Nanobody mutants against the inner membrane component of T3SS domain-containing protein from Alkalispirochaeta

Target sequence: MDPSWKVCPVCIAPVVGWLVWQKNGIPRQVFTLHEGRSVIGCGADCEVRLRGEGVARQHAQIVFSGSTARITKLSESAALTVNFEETASAPLIDGDLLKIGEEDFKFKCL

Starting nanobody, numbered sequentially along the chain: QVQLVETGGGLVQPGGSLRLSCTASGFTFSRRVLTWYRQAPGKQRELVAVIFLKDSDPNYTDSVRGRFTISRDNTKNMVYLQMNSLKPEDTAVYYCNVDNDSSWGQGTQVTVSS

The predicted pose of the binder on its target:
Amino acid sequence: MDPSWKVCPVCIAPVVGWLVWQKNGIPRQVFTLHEGRSVIGCGADCEVRLRGEGVARQHAQIVFSGSTARITKLSESAALTVNFEETASAPLIDGDLLKIGEEDFKFKCL
Amino acid sequence: QVQLVETGGGLVQPGGSLRLSCTASGFTFSRRVLTWYRQAPGKQRELVAVIFLKDSDPNYTDSVRGRFTISRDNTKNMVYLQMNSLKPEDTAVYYCNVDNDSSWGQGTQVTVSS
């Protein structure tokens, strides 16, 4: 564990990944992703809270399981593209490009 | 409690250089994404540079690409921003951050004026 962080292990999952929000290839913001499930959407309960056009309340989730990560959309009408291909679900590797609704991201992980 | 300390700011003429440094107490940088942000008067804080542990090609906002270099030294628990060819529009308070956490240091003032 990482006691230097003063983080309660039973209360907060470790940070294991990031989404880099981009506009025209320019990084604008970094969102953290934690071990387990991170929900992406415009809802107030989402861990990655987006405000762009075409973002559902619970749009997609990223699940880290061991050393692997997978993104899956949570609504059939939600638009999701991984590396320029529309999909309902895909594995993610470091550097993958995502479009979630109309917003562009780069996925990064440990 | 994360405590971030930025240093290295100052007054410099256009075309000059500065090197900013940042360290943290209460945790280590070794597995974290490190960022520099800046905030000019009357403007929102903007991302300037980001560096990841696995990424040998850090990412920058367009206005600083080619002039600024972010780097990290995990053994010293430091992140740096080398700023070359400074312009008046680079005038701002510069902040480092870890994992885009809500905790911010005091920042370091960079002023570029003739």

All structures and binding outcomes described here come from computational predictions, not from measurement.

1. The first mutant combined Arg32→Thr in CDR1, Asn59→Trp in CDR2 and Asp99→Tyr in CDR3. In the starting binder, Arg32 grazed target Val15 and Trp18, Asn59 rested on target Pro27, and Asp99 hydrogen-bonded to target Trp18 while lying against target Thr32. The modelled interaction became much weaker, so the starting design remained the incumbent. No reliable binding arrangement emerged, and the loss could not be assigned to any one change.

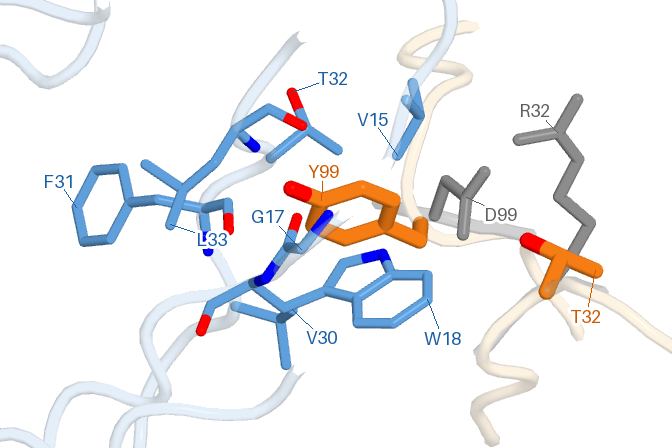
Asp99→Tyr and Arg32→Thr overlaid on the incumbent's pose near target Val15, Trp18, Val30 and Thr32, with old side chains gray, new ones orange and target residues blue. These views use one predicted model apiece and draw its polar contacts as dashes; the text counts only contacts that most of the models share.

2. Asp55→Glu lengthened a CDR2 side chain that formed a salt bridge with target Lys108. The modelled interaction was essentially unchanged, and Asp55 was retained. Glu55 made no persistent contact, while binder Phe52 lost touch with target Trp18 and binder Lys54 with target Leu110. That these losses cost so little suggested that the salt bridge, at least, was dispensable.

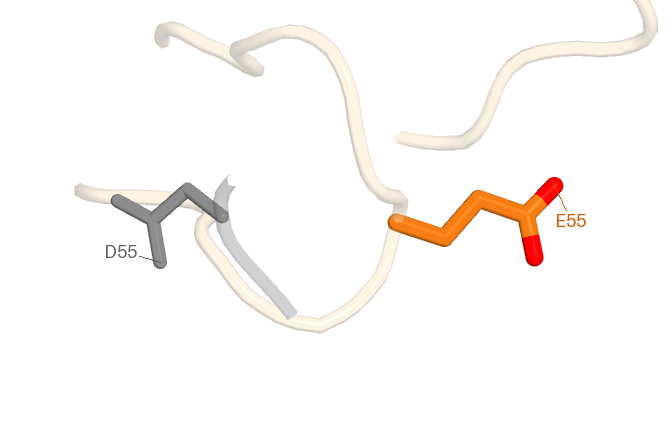
Asp55→Glu, with the earlier binder superimposed on the mutant's pose and no target residue near enough to draw.

3. Arg31→Lys, Lys54→Pro and Asp99→Ile were made together. Arg31, in CDR1, brushed target Trp18 and Leu110. Lys54, in CDR2, lay against target Cys109 and Leu110 and hydrogen-bonded to the latter's backbone, while Asp99 engaged target Trp18 and Thr32. This mutant weakened the modelled interaction greatly and was discarded. It could not be placed on the target with confidence. Removing polar groups at binder positions 54 and 99 may have contributed, but the changes were not separated.

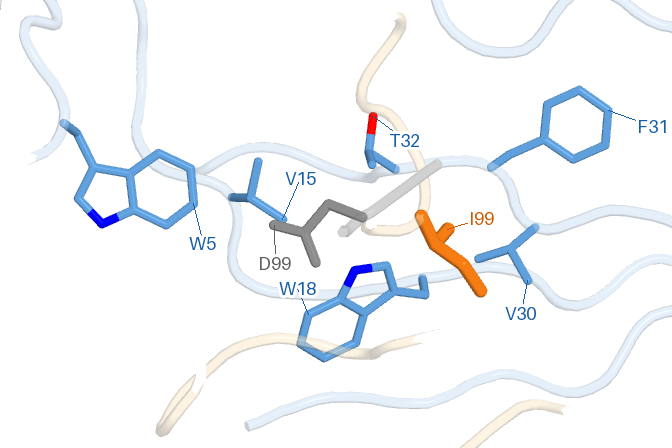
Asp99→Ile overlaid on the incumbent's pose, with target Val15, Trp18, Val30 and Thr32.

4. Asp99→Asn alone replaced the carboxylate that hydrogen-bonded to target Trp18, beside target Thr32, with a neutral amide of similar size. A far weaker modelled interaction resulted, and the incumbent stood. The prediction settled on no dependable pose. Because the shape hardly differed, the charge probably mattered: a carboxylate accepts a hydrogen bond from the tryptophan ring NH more strongly than an amide does.

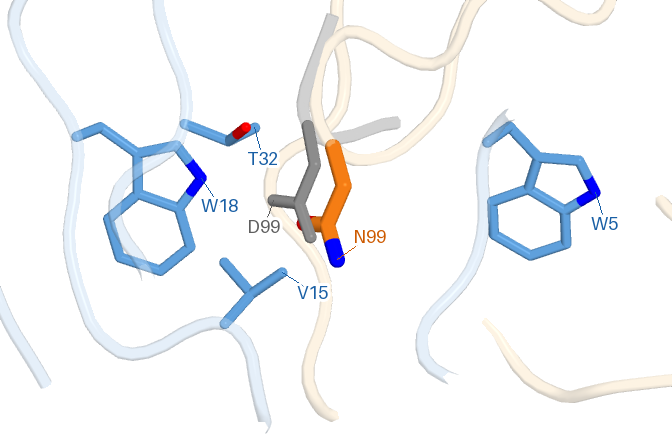
Asp99→Asn, with target Trp5, Val15, Trp18 and Thr32.

5. Leu53→Pro altered a CDR2 residue that had no lasting contact with the target. The modelled interaction grew much stronger, and this mutant became the incumbent. Pro53 nestled against target Trp18 and Leu110. Its compact ring may have fitted beside these hydrophobic residues where the longer leucine could not, and it may also have steadied the loop.

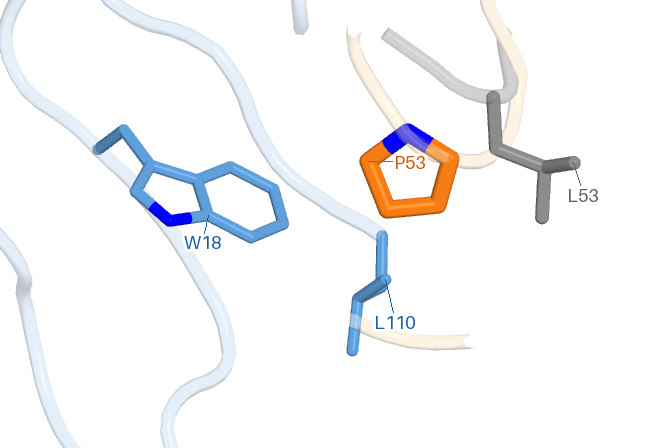
Leu53→Pro, with target Trp18 and Leu110.

6. Asp99→Val put a branched hydrocarbon in place of the acid that engaged target Trp18 and Thr32. The modelled interaction weakened sharply, and Asp99 was kept. Val99 lay against target Val30 instead, as did binder Val50, while binder Asn100 lost both its packing and its backbone hydrogen bond with that residue. The added nonpolar contact apparently could not replace the polar anchoring of CDR3.

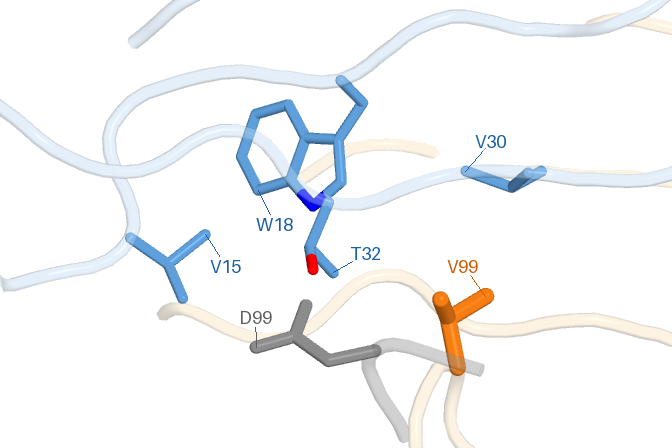
Asp99→Val, with target Val15, Trp18, Val30 and Thr32.

7. Arg32→Glu reversed the charge of a CDR1 residue that only skimmed target Trp18. The result was a much weaker modelled interaction, leaving the incumbent in place. Glu32 had no stable contact, although binder Asn59 gained a hydrogen bond to target Lys106. The contacts did not account for so large a loss; an effect on loop shape or local electrostatics was possible.

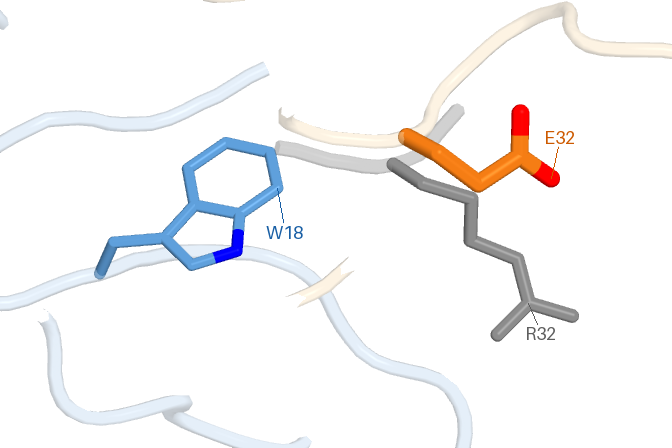
Arg32→Glu, with target Trp18.

8. Phe52→Asn exchanged a CDR2 aromatic ring, seated against target Trp18, Val20 and Lys108, for a small polar group. The modelled interaction was far weaker, and the change was dropped. No trustworthy pose was obtained. The phenyl ring had probably been covering a hydrophobic patch on the target's strands, including the hydrocarbon stem of the lysine, which asparagine could not do.

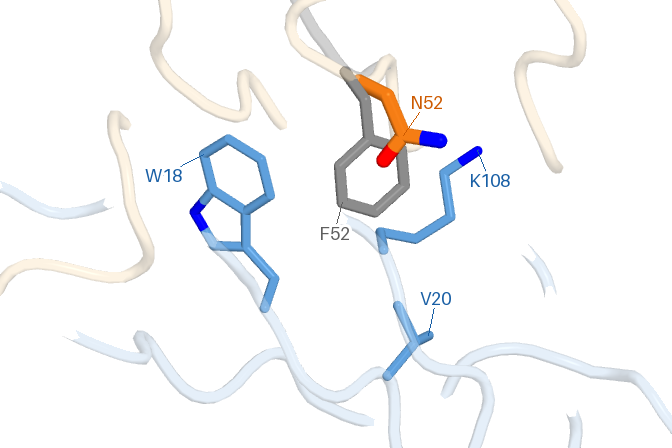
Phe52→Asn overlaid on the incumbent's pose, with target Trp18, Val20 and Lys108.

9. Val33→Ala trimmed a CDR1 side chain that leaned on target Trp18. This strengthened the modelled interaction, and the mutant, which also carried Pro53, took over as the incumbent. Ala33 still touched the tryptophan, and binder Asn59 acquired a hydrogen bond to target Lys106. A methyl group evidently sufficed here and may have let the binder settle more comfortably around the indole ring.

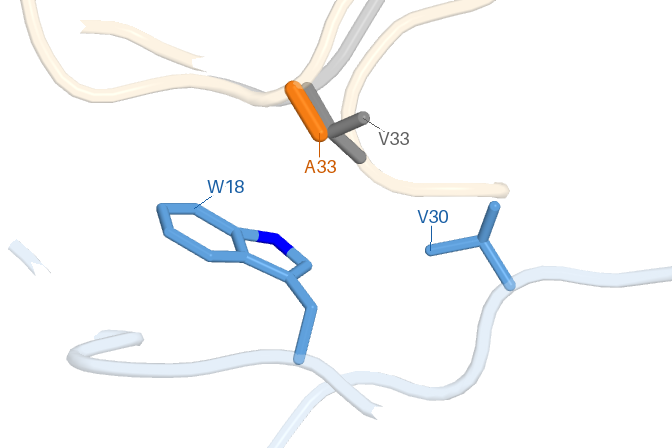
Val33→Ala, with target Trp18 and Val30.

10. Pro53→Ile replaced the ring that sat against target Trp18 and Leu110 with a larger, branched side chain. The modelled interaction got weaker, so proline stayed. Ile53 reached Leu110 but no longer Trp18. Together with the earlier result for leucine, this suggested that bulky aliphatic groups fitted the position or its loop conformation poorly.

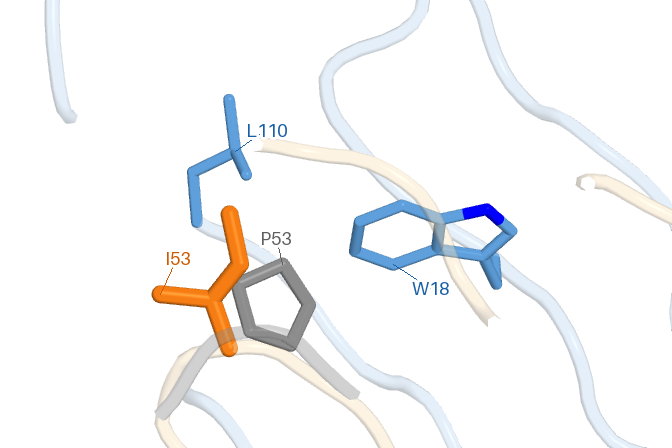
Pro53→Ile, with target Trp18 and Leu110.

11. This mutant carried Val50→Met and Phe52→Leu in CDR2, with Asn100→Leu in CDR3. In the incumbent, Val50 touched target Val30, Phe52 spanned target Trp18, Val20, Val30 and Lys108, and Asn100 hydrogen-bonded to the backbone of target Val30. The modelled interaction lost much of its strength, and none of the changes was adopted. The binder's placement was uncertain. Loss of the aromatic ring, loss of the hydrogen bond or crowding by methionine could each have contributed.

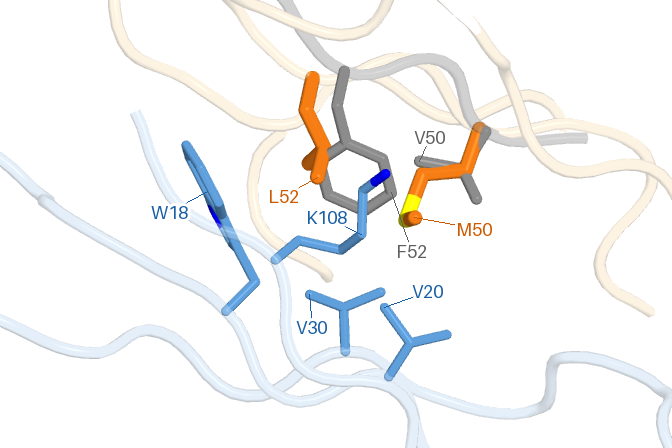
Phe52→Leu and Val50→Met, with target Trp18, Val20, Val30 and Lys108.

12. Asn59→Asp, Asn100→Ser and Ser102→Pro were introduced together. Asn59 rested on target Pro27 and hydrogen-bonded to target Lys106, Asn100 bonded to the backbone of target Val30, and Ser102, in CDR3, made no regular contact. A stronger modelled interaction made this mutant the incumbent. Asp59 stayed on Pro27 without the hydrogen bond, Ser100 preserved the bond to Val30, and Pro102 remained off the interface. No new contact explained the gain. An acid near the target's lysines or a stiffer CDR3 may have helped, but no change was tested alone.

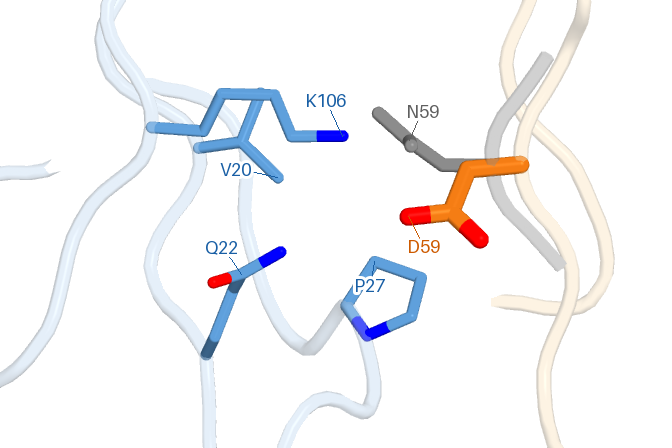
Asn59→Asp, with target Val20, Gln22, Pro27 and Lys106.

13. Thr35→Pro, Phe52→Ile and Asp99→Glu were combined. Thr35, at the end of CDR1, lightly touched target Val30; Phe52 covered target Trp18, Val20, Val30 and Lys108; and Asp99 engaged target Trp18 and Thr32. The modelled interaction weakened greatly, and the incumbent was retained. In a shifted pose, Pro35 made no consistent contact and Ile52 kept only Trp18 and Lys108, while Glu99 held the hydrogen bond to Trp18 and packed against it and Thr32. Target Lys108 gained a backbone hydrogen bond with binder Asp57 and a salt bridge with binder Asp59, but binder Arg31 left target Leu110 and binder Asp62 left target Ile26. The new polar contacts seemingly did not offset poorer packing or a strand disturbed by proline, although the cause was not isolated.

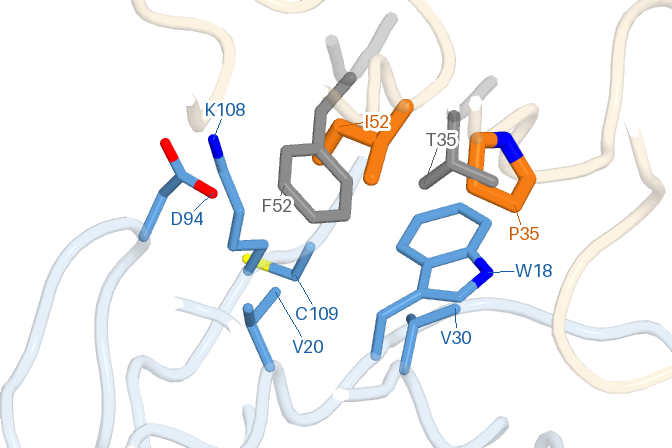
Phe52→Ile and Thr35→Pro, with target Trp18, Val20, Val30 and Lys108.

14. Arg31→Gln removed the charge from a CDR1 residue that now lay against target Leu110. The modelled interaction held steady, and arginine was kept. Gln31 made the same contact, which implied that the side chain's nonpolar stem mattered more than its charged tip.

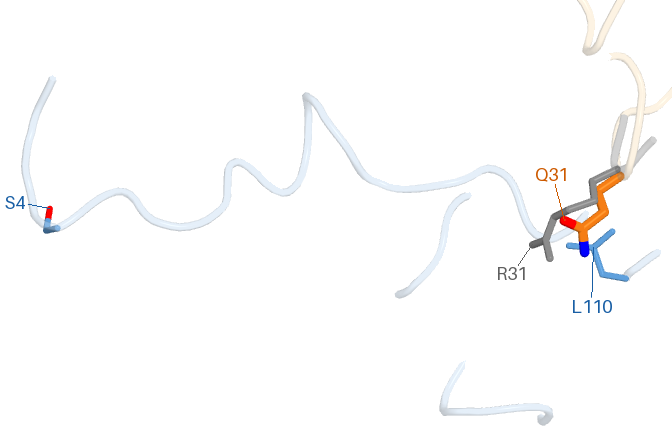
Arg31→Gln, with target Ser4 and Leu110.

15. Pro53→Asp placed a short acid where proline met target Trp18 and Leu110. There was no appreciable difference in the modelled interaction, and Pro53 remained. Asp53 had no sustained contact with the target, so proline's packing could not readily explain its advantage over leucine and isoleucine. Proline and aspartate are both compact and common in turns, making size or loop geometry the likelier explanation.

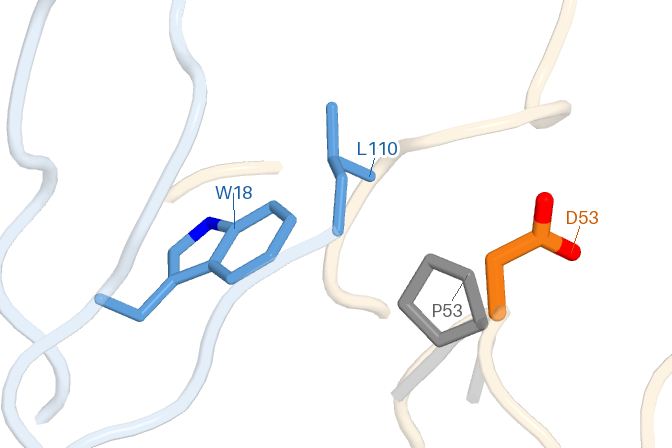
Pro53→Asp, with target Trp18 and Leu110.

16. Thr35→Ser removed a methyl group from a residue in glancing contact with target Val30. The modelled interaction stayed about as strong, and the incumbent was unchanged. Ser35 no longer reached the target with any consistency, suggesting that this contact had contributed little.

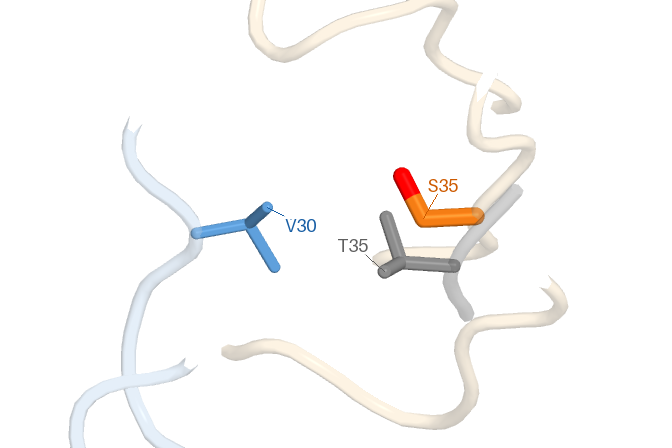
Thr35→Ser, with target Val30.

17. Asp59→Trp introduced a large aromatic group at a CDR2 position that rested on target Pro27. The modelled interaction became weaker, and Asp59 was retained. Trp59 spread across target Val20, Gln22, Pro27 and Lys106, so broader contact brought no benefit. Its bulk may have strained the fit, or a small polar residue may simply have suited the neighbouring lysine better.

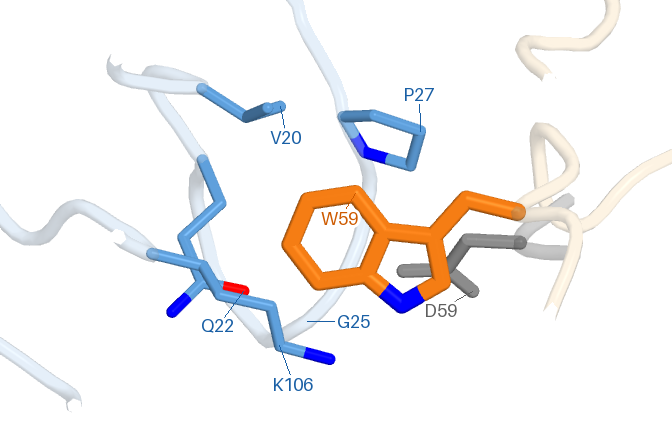
Asp59→Trp, with target Val20, Gln22, Pro27 and Lys106.

The best design overall was mutant 12, which carried Val33→Ala, Leu53→Pro, Asn59→Asp, Asn100→Ser and Ser102→Pro. Its interface was predicted with confidence, and its modelled interaction was much stronger than that of the starting nanobody.

Final sequence: QVQLVETGGGLVQPGGSLRLSCTASGFTFSRRALTWYRQAPGKQRELVAVIFPKDSDPDYTDSVRGRFTISRDNTKNMVYLQMNSLKPEDTAVYYCNVDSDPSWGQGTQVTVSS

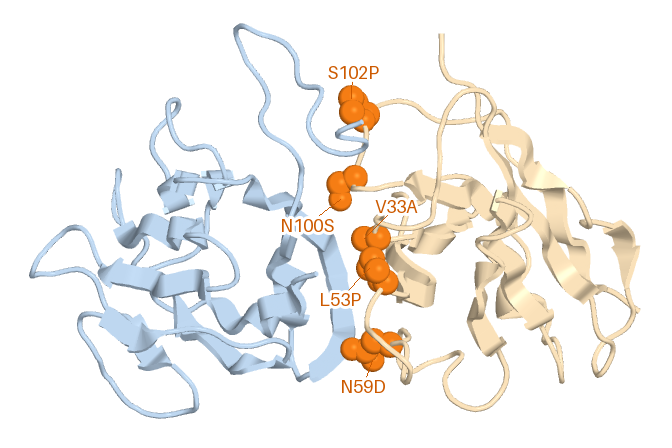
The final complex, with the target pale blue, the binder pale orange and the side chains that differ from the start as orange spheres.

The predictions favored a binder built around target Trp18 and the adjoining hydrophobic strand surface. Binder position 52 was best served by phenylalanine, covering target Trp18, Val20, Val30 and Lys108, and position 99 by aspartate, accepting a hydrogen bond from target Trp18. Every mutant that altered either position had a much weaker modelled interaction. Compact residues were preferred around the tryptophan, with alanine at binder position 33 and proline or aspartate at 53. Small polar residues suited binder position 100, bonding to the backbone of target Val30, and position 59, beside target Pro27.

At the edges, binder Leu47 lay against target Pro27 and Arg28, binder Asp62 against target Ile26, and binder Lys54 against target Leu110, although none was varied alone. Conservative changes at binder positions 31, 35 and 55 made little difference. The predictions argued against neutralizing binder Asp99, removing the ring of binder Phe52, reversing the charge of binder Arg32, and placing bulky side chains at binder positions 53 or 59.